User: The target is a DDE-type integrase/transposase/recombinase from Halomonadaceae.

Target sequence: MTTRPDDRWATNLTHVWCGKDRRASLAVIIDCCTREILAWRLSDNGSSKTAEAALEEVLVYRFGALGRIHLPLALRSENSLVFISRHYTAIVKAYGLTQEFTTPYKPEQN

Starting nanobody, numbered sequentially: QVQLQESGGGLVQAGGSLRLSCAASGNIISPYPNGWYRQAPGKEREFVAAIYISGLITYADSVKGRFTISRDNAKNTVYLQMNSLKPEDTAVYYCASRNNDYWGQGTQVTVSS

Predicted starting complex, target first:
Amino acid sequence: MTTRPDDRWATNLTHVWCGKDRRASLAVIIDCCTREILAWRLSDNGSSKTAEAALEEVLVYRFGALGRIHLPLALRSENSLVFISRHYTAIVKAYGLTQEFTTPYKPEQN
Amino acid sequence: QVQLQESGGGLVQAGGSLRLSCAASGNIISPYPNGWYRQAPGKEREFVAAIYISGLITYADSVKGRFTISRDNAKNTVYLQMNSLKPEDTAVYYCASRNNDYWGQGTQVTVSS
């Protein structure tokens, strides 16, 4: 299967330690083909808001005013509370992306 | 099928203001990105402003500081407040939704010098 830019993106949400008992959320979006970091956002105002803003920013930046994709685009993430939430899933669907979740574990033949 | 209806256009003198409305008959204002485009005679349709799901707002450079986009989800309506209008803003203004390639019928804005 040939992978092209904008065939599949991966997104992750992590916590970044900012000192004693302080942390922020870091959302990152990467193109799975090019390995380019397409967007990141660091915020201490909520992990869900951070993930949503990063996604919309990259869509607008790459595809123009309404974030219109022209070819199928998959968005892969872990199966976490933010990424399975009704709100986040509705945003992904509104932009026409196909949501994928990583499998927990899949042994591969080496 | 979902319909978009623009209103609020008209004739106004340079420096004046107008407020455009875009009403929808379905769920195409929320939870979708929505925008305004315009087309002057003999020119291609150009982007004006958009409002996104997260609350992000974008403007074309030519209208920044003069135009304000807003949305009322309860009324299923998007607005474009146009201040400090110039003759070069004369165009048919179209409302659009990200959900699909629906365009409204357009509303004429004419700015006289």

Model: All structures and outcomes here are computed predictions rather than measurements.

User: How would binding shift if the binder took on N34D?

Model: It would probably not shift. N34, in CDR1, only grazes the target's L66, and aspartate makes no lasting contact. The binder's R98 loses some contacts, at no apparent cost. The starting design remains the baseline.

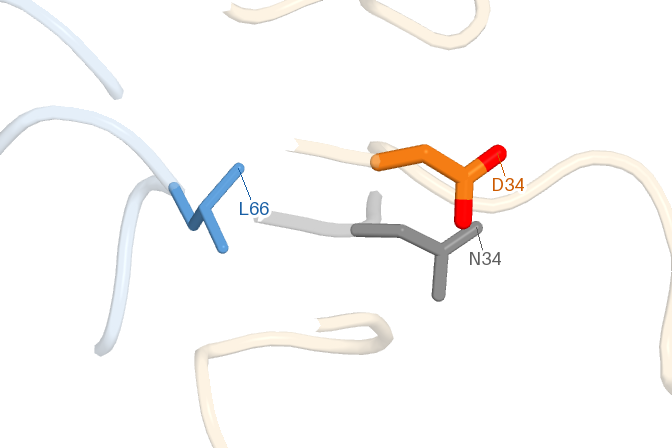
N34D beside the target's L66, with the old side chain gray, the new one orange and target residues blue. The close-ups each come from a single predicted structure, whose polar contacts are dashed; the text goes by what most predictions agree on, which may be fewer bonds.

User: If N100G were adopted, would it be worth keeping?

Model: Not especially; predicted binding barely changes. This CDR3 position trades a hydrogen bond from its backbone to the target's R68 for one to the backbone of target A65. Neither needs the asparagine side chain, which may explain the tolerance.

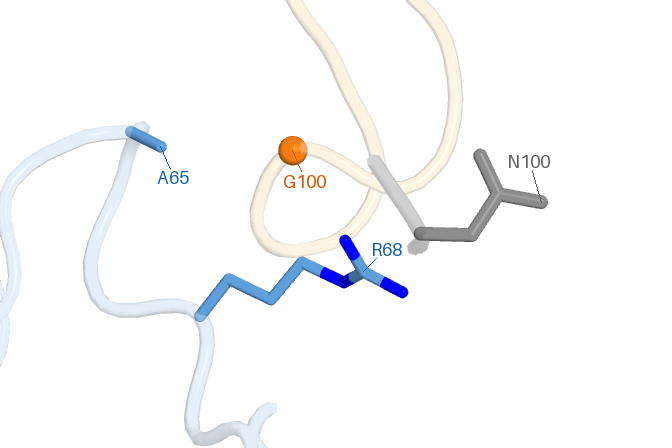
N100G with target A65 and R68, the old binder laid onto the new pose.

User: If we make I53G and S54D, do we lose affinity?

Model: Yes, predicted affinity falls sharply, and no reliable pose emerges. In CDR2, I53 rests against the target's I91 and Y95, while both I53 and S54 hydrogen-bond to target E56. Glycine removes the hydrophobic side chain and aspartate brings a like charge toward E56. Either could be responsible.

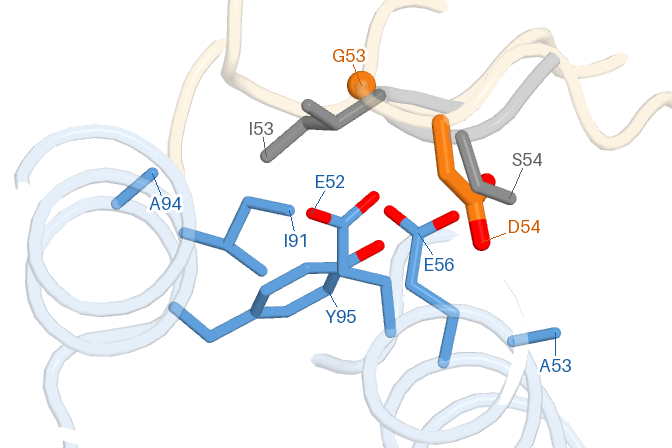
I53G and S54D laid onto the earlier pose, near target E56, I91 and Y95.

User: If I53K and R98F were made, would binding suffer?

Model: Yes, it is predicted to suffer badly, leaving no dependable pose. Lysine puts a charge where isoleucine meets the target's I91 and Y95. In CDR3, phenylalanine cannot reproduce R98's hydrogen bonds to the backbone of target G67 and Y95. The two effects cannot be separated here.

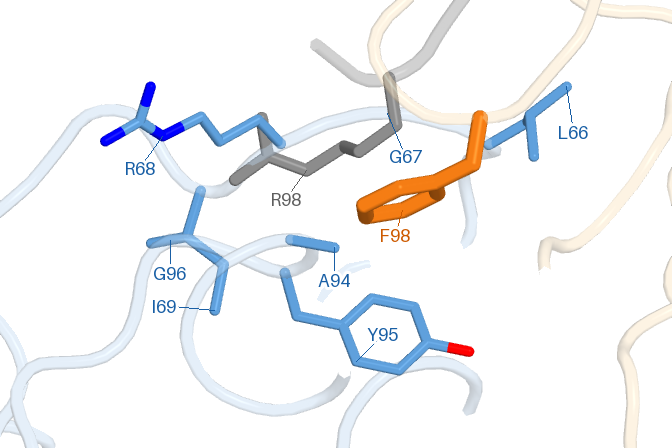
R98F among target L66, G67, R68 and Y95.

User: With I53R, would you call the result a stronger or weaker binder?

Model: Weaker, by prediction, with an uncertain pose. Although the target's acidic E56 is nearby, isoleucine's side chain lies against I91 and Y95 on the same target helix. That patch probably prefers a compact hydrophobic group to a long, charged one.

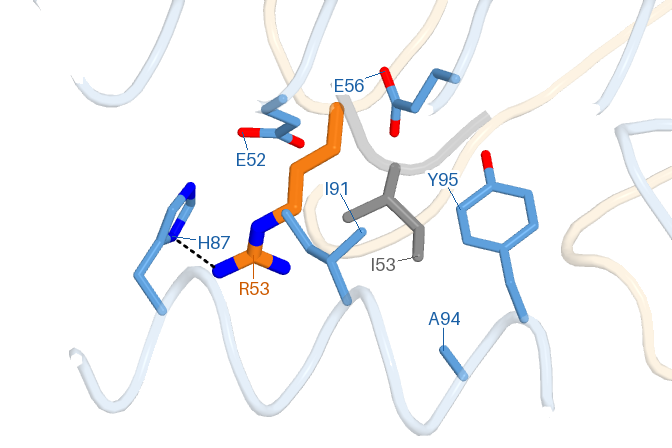
I53R near target E56, I91 and Y95.

User: Which direction does affinity move with Y52F?

Model: Downward, in the model. Y52, in CDR2, lies against the target's V60 and A65 and hydrogen-bonds to the A65 backbone. Phenylalanine lacks only the hydroxyl, yet yields no trustworthy pose, suggesting that a polar group matters on this ring.

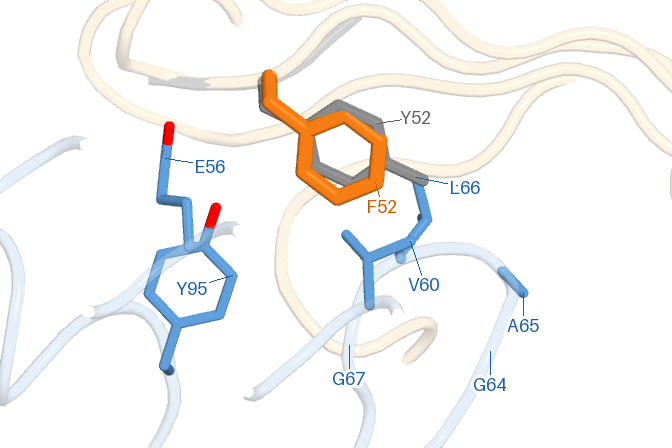
Y52F near target E56, V60 and A65.

User: How would binding shift with P33T and S54N?

Model: It would likely weaken greatly, with no settled pose. P33, in CDR1, sits against the target's Y95, and threonine may loosen the loop. Asparagine may fit target E56 less well than the smaller serine. Either or both could matter.

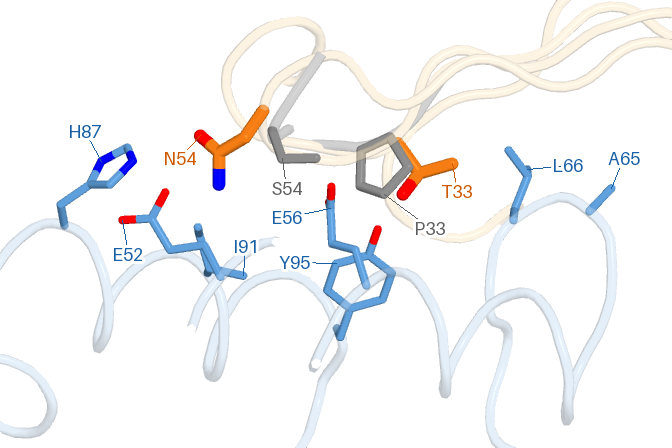
P33T and S54N laid onto the earlier pose, near target E56 and Y95.

User: Would T58W be worth keeping?

Model: Not especially; computed binding hardly changes. T58, in CDR2, just brushes the target's V60, whereas tryptophan lies against V60 and Y61. The binder's S54 also reaches target E52, but its R98 stops touching target R68. The added surface brings no net gain.

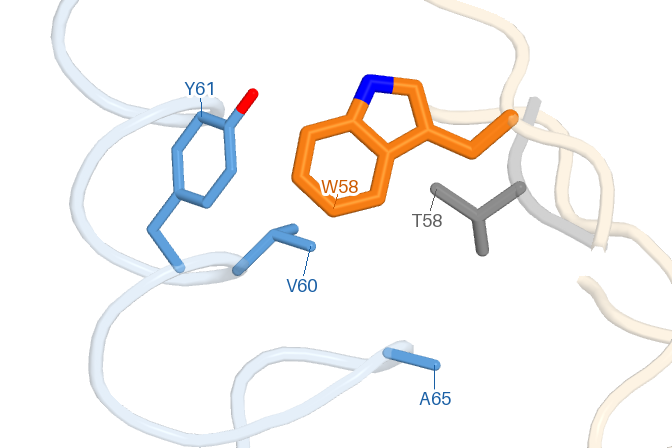
T58W with target V60, Y61 and A65.

User: If we make R98Y, do we lose affinity?

Model: No, predicted affinity is kept. Like arginine, tyrosine contacts the target's L66, R68 and Y95 and hydrogen-bonds to the Y95 backbone. It gives up the bond to target G67, but adds one from its own backbone to R68 and removes a like-charge pairing. Arginine seems replaceable, though the baseline stays unchanged.

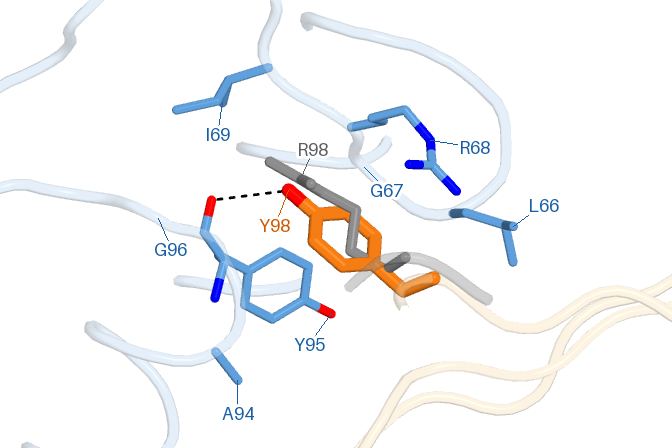
R98Y among target L66, G67, R68 and Y95.

User: If S54Y and T58N were made, would binding suffer?

Model: Yes, severely in the prediction, and the pose becomes unreliable. Tyrosine puts a large ring where serine bonds to the target's E56. Since T58 hardly meets target V60 and tolerates tryptophan, S54Y is the likelier cause, though it is not isolated.

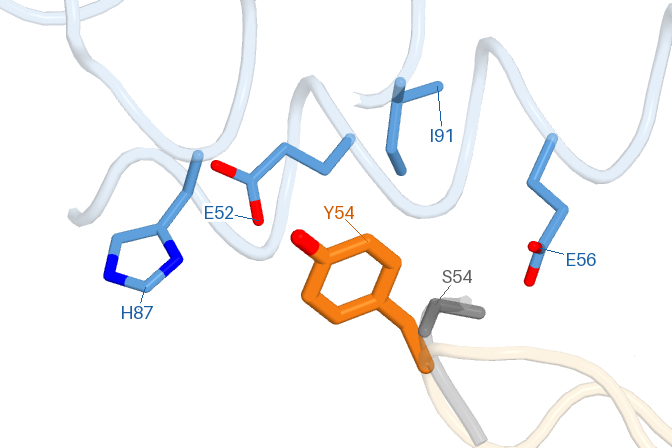
S54Y near target E52, E56 and I91.

User: Would S54K give a stronger or weaker binder?

Model: A weaker one is predicted, without a clear pose. Lysine might seem a good partner for the target's E56, but serine already bonds to it through both backbone and side chain. That short-range geometry probably matters more than opposite charge.

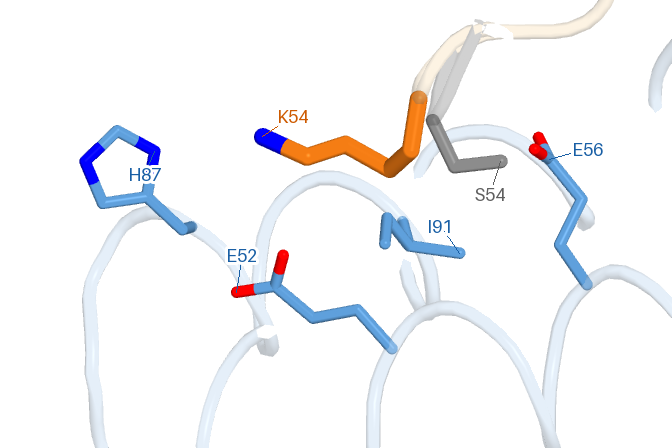
S54K near target E52 and E56.

User: Which direction does affinity move with P33Y?

Model: Steeply downward, by prediction, with no convincing pose. Proline both touches the target's Y95 and restrains the CDR1 backbone. Tyrosine may crowd that contact or let the loop change shape.

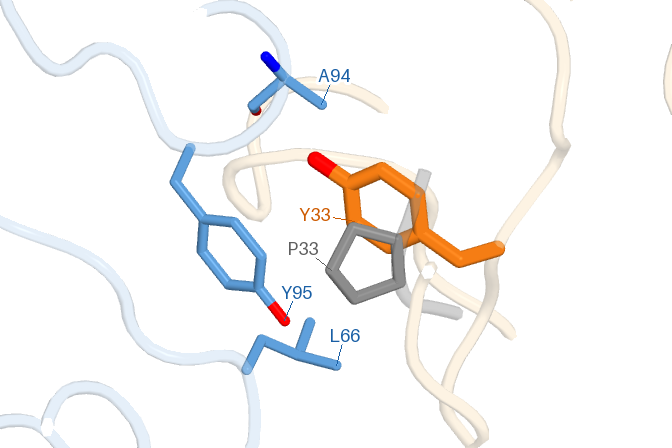
P33Y laid onto the earlier pose, near target L66, A94 and Y95.

User: How would binding shift with D101Y?

Model: It would probably stay level. D101, in CDR3, forms a salt bridge with the target's R68, and tyrosine leans against that arginine instead. The binder's framework Y37 gains a hydrogen bond to the target's L66 backbone, while binder R98 loses its bond to target Y95. The salt bridge looks dispensable.

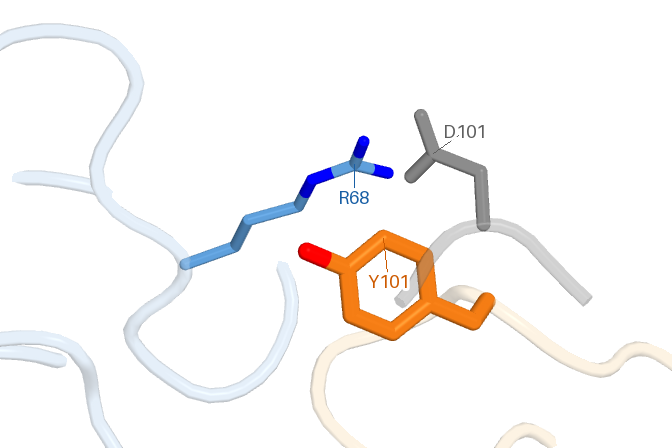
D101Y beside target R68.

User: Would Y52F together with N100D be worth keeping?

Model: No, predicted binding declines and the pose is uncertain. N100 bonds to the target's R68 through its backbone, and aspartate could add charge attraction. But the hydroxyl that reaches target A65 is gone again, and the pair fares much like Y52F alone.

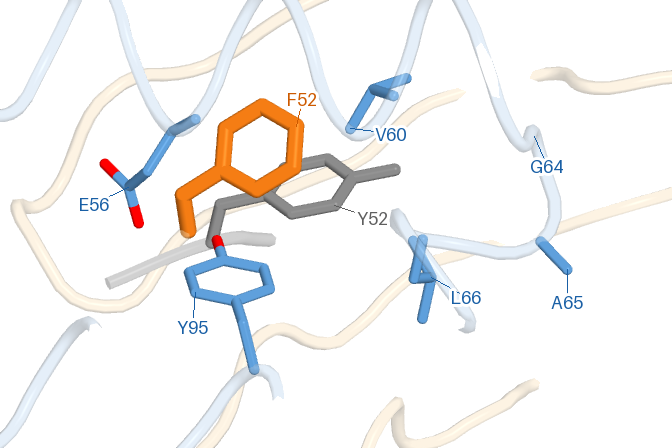
Y52F near target V60, A65 and L66.

User: If we make Y52H, do we lose affinity?

Model: No, modelled affinity holds. Histidine keeps the contact with the target's V60 and adds E56, but loses A65, while the binder's Y37 touches and hydrogen-bonds to target L66. The bond to A65 thus appears optional. Taken with Y52F, this suggests a preference for a polar ring. The baseline is still the starting design.

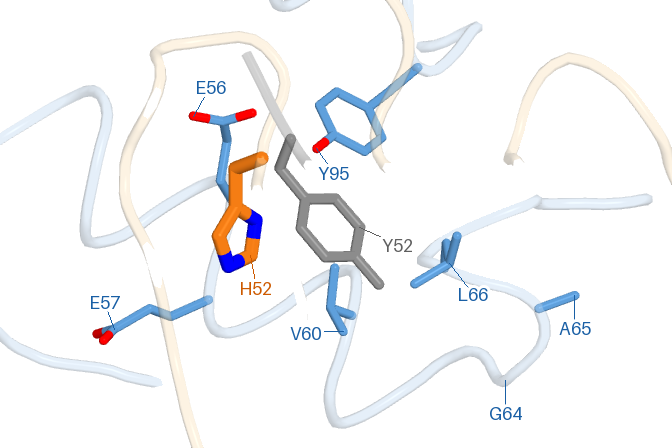
Y52H near target E56, V60 and A65.

User: If A50L and L56W were made, would binding suffer?

Model: Yes, a large loss is predicted, with no credible pose. In CDR2, A50 skims the target's A65 and L66, and L56 skims target E56. Light contact need not mean spare room, and either larger side chain could crowd the interface.

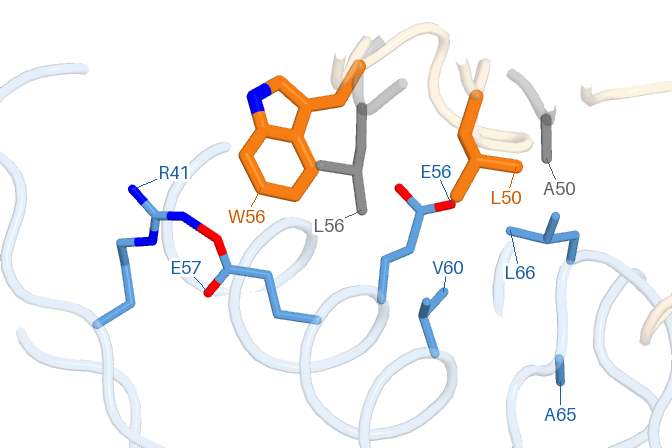
A50L and L56W near target E56, E57, A65 and L66.

User: Would N34T give a stronger or weaker binder?

Model: Stronger, by prediction, so it becomes the baseline. Threonine only grazes the target's L66, as asparagine does. Elsewhere, binder L56 settles against target E56 and binder D101 loses its salt bridge. These contacts do not explain the gain well; the branched side chain may help position the loops.

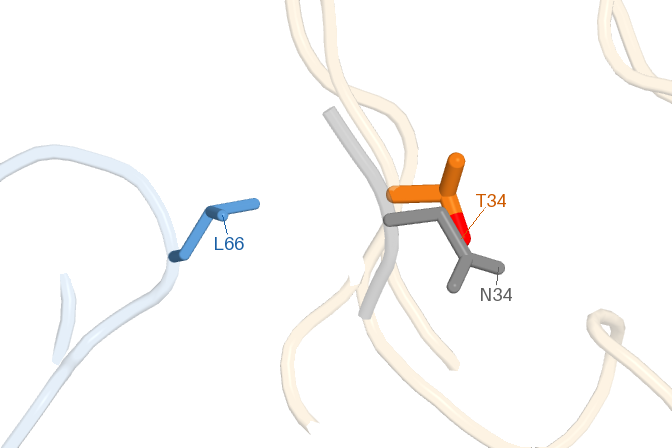
N34T beside target L66.

User: Which direction does affinity move with R98K and N99F?

Model: Upward in the model, relative to the N34T baseline, and both mutations are kept. R98 contacts the target's L66 and Y95 and bonds to their backbones, whereas lysine just brushes target R68. N99 has no lasting contact, but phenylalanine spreads across target L66, G67, R68, A94 and Y95. Binder A50 also gains contact with L66, while binder S97 loses its bond to R68. The ring plausibly takes over arginine's site and suits its hydrophobic surface better, but neither mutation is tested alone.

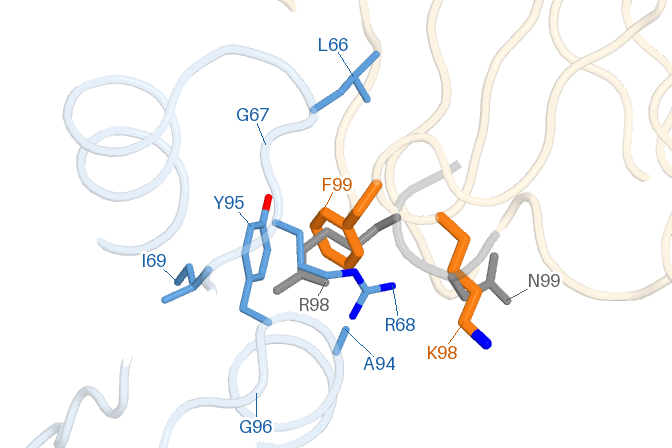
R98K and N99F among target L66, G67, R68, A94 and Y95.

User: Which design is best overall?

Model: The one carrying N34T, R98K and N99F. It is predicted to bind far better than the start, with moderate confidence in the interface.

Its sequence: QVQLQESGGGLVQAGGSLRLSCAASGNIISPYPTGWYRQAPGKEREFVAAIYISGLITYADSVKGRFTISRDNAKNTVYLQMNSLKPEDTAVYYCASKFNDYWGQGTQVTVSS

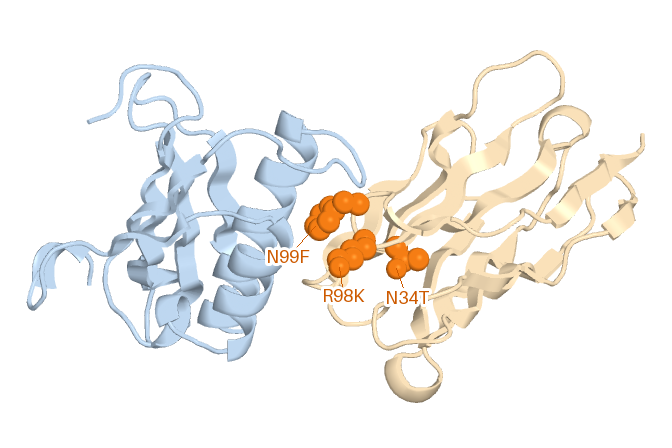
The final complex, target pale blue and binder pale orange, with the side chains changed from the start as orange spheres.

User: What does this target want from a binder?

Model: The predictions favor covering its hydrophobic L66, I91, A94 and Y95 while hydrogen-bonding to its E56. On the binder, that means a compact hydrophobic I53, a small hydroxyl-bearing S54, and a polar ring, tyrosine or histidine, at 52 against target V60. They also favor proline at 33, threonine at 34, and aromatic F99 paired with K98. Binder Y32, Y37, F47, A50 and L56 complete the surface, and D101's salt bridge to target R68 is present again in the final model.

Binder positions 58, 100 and 101 each tolerate a substitution without predicted gain. The predictions disfavor long positive side chains at 53 or 54, phenylalanine at 52, tyrosine at 33, and enlarging 50 and 56 together.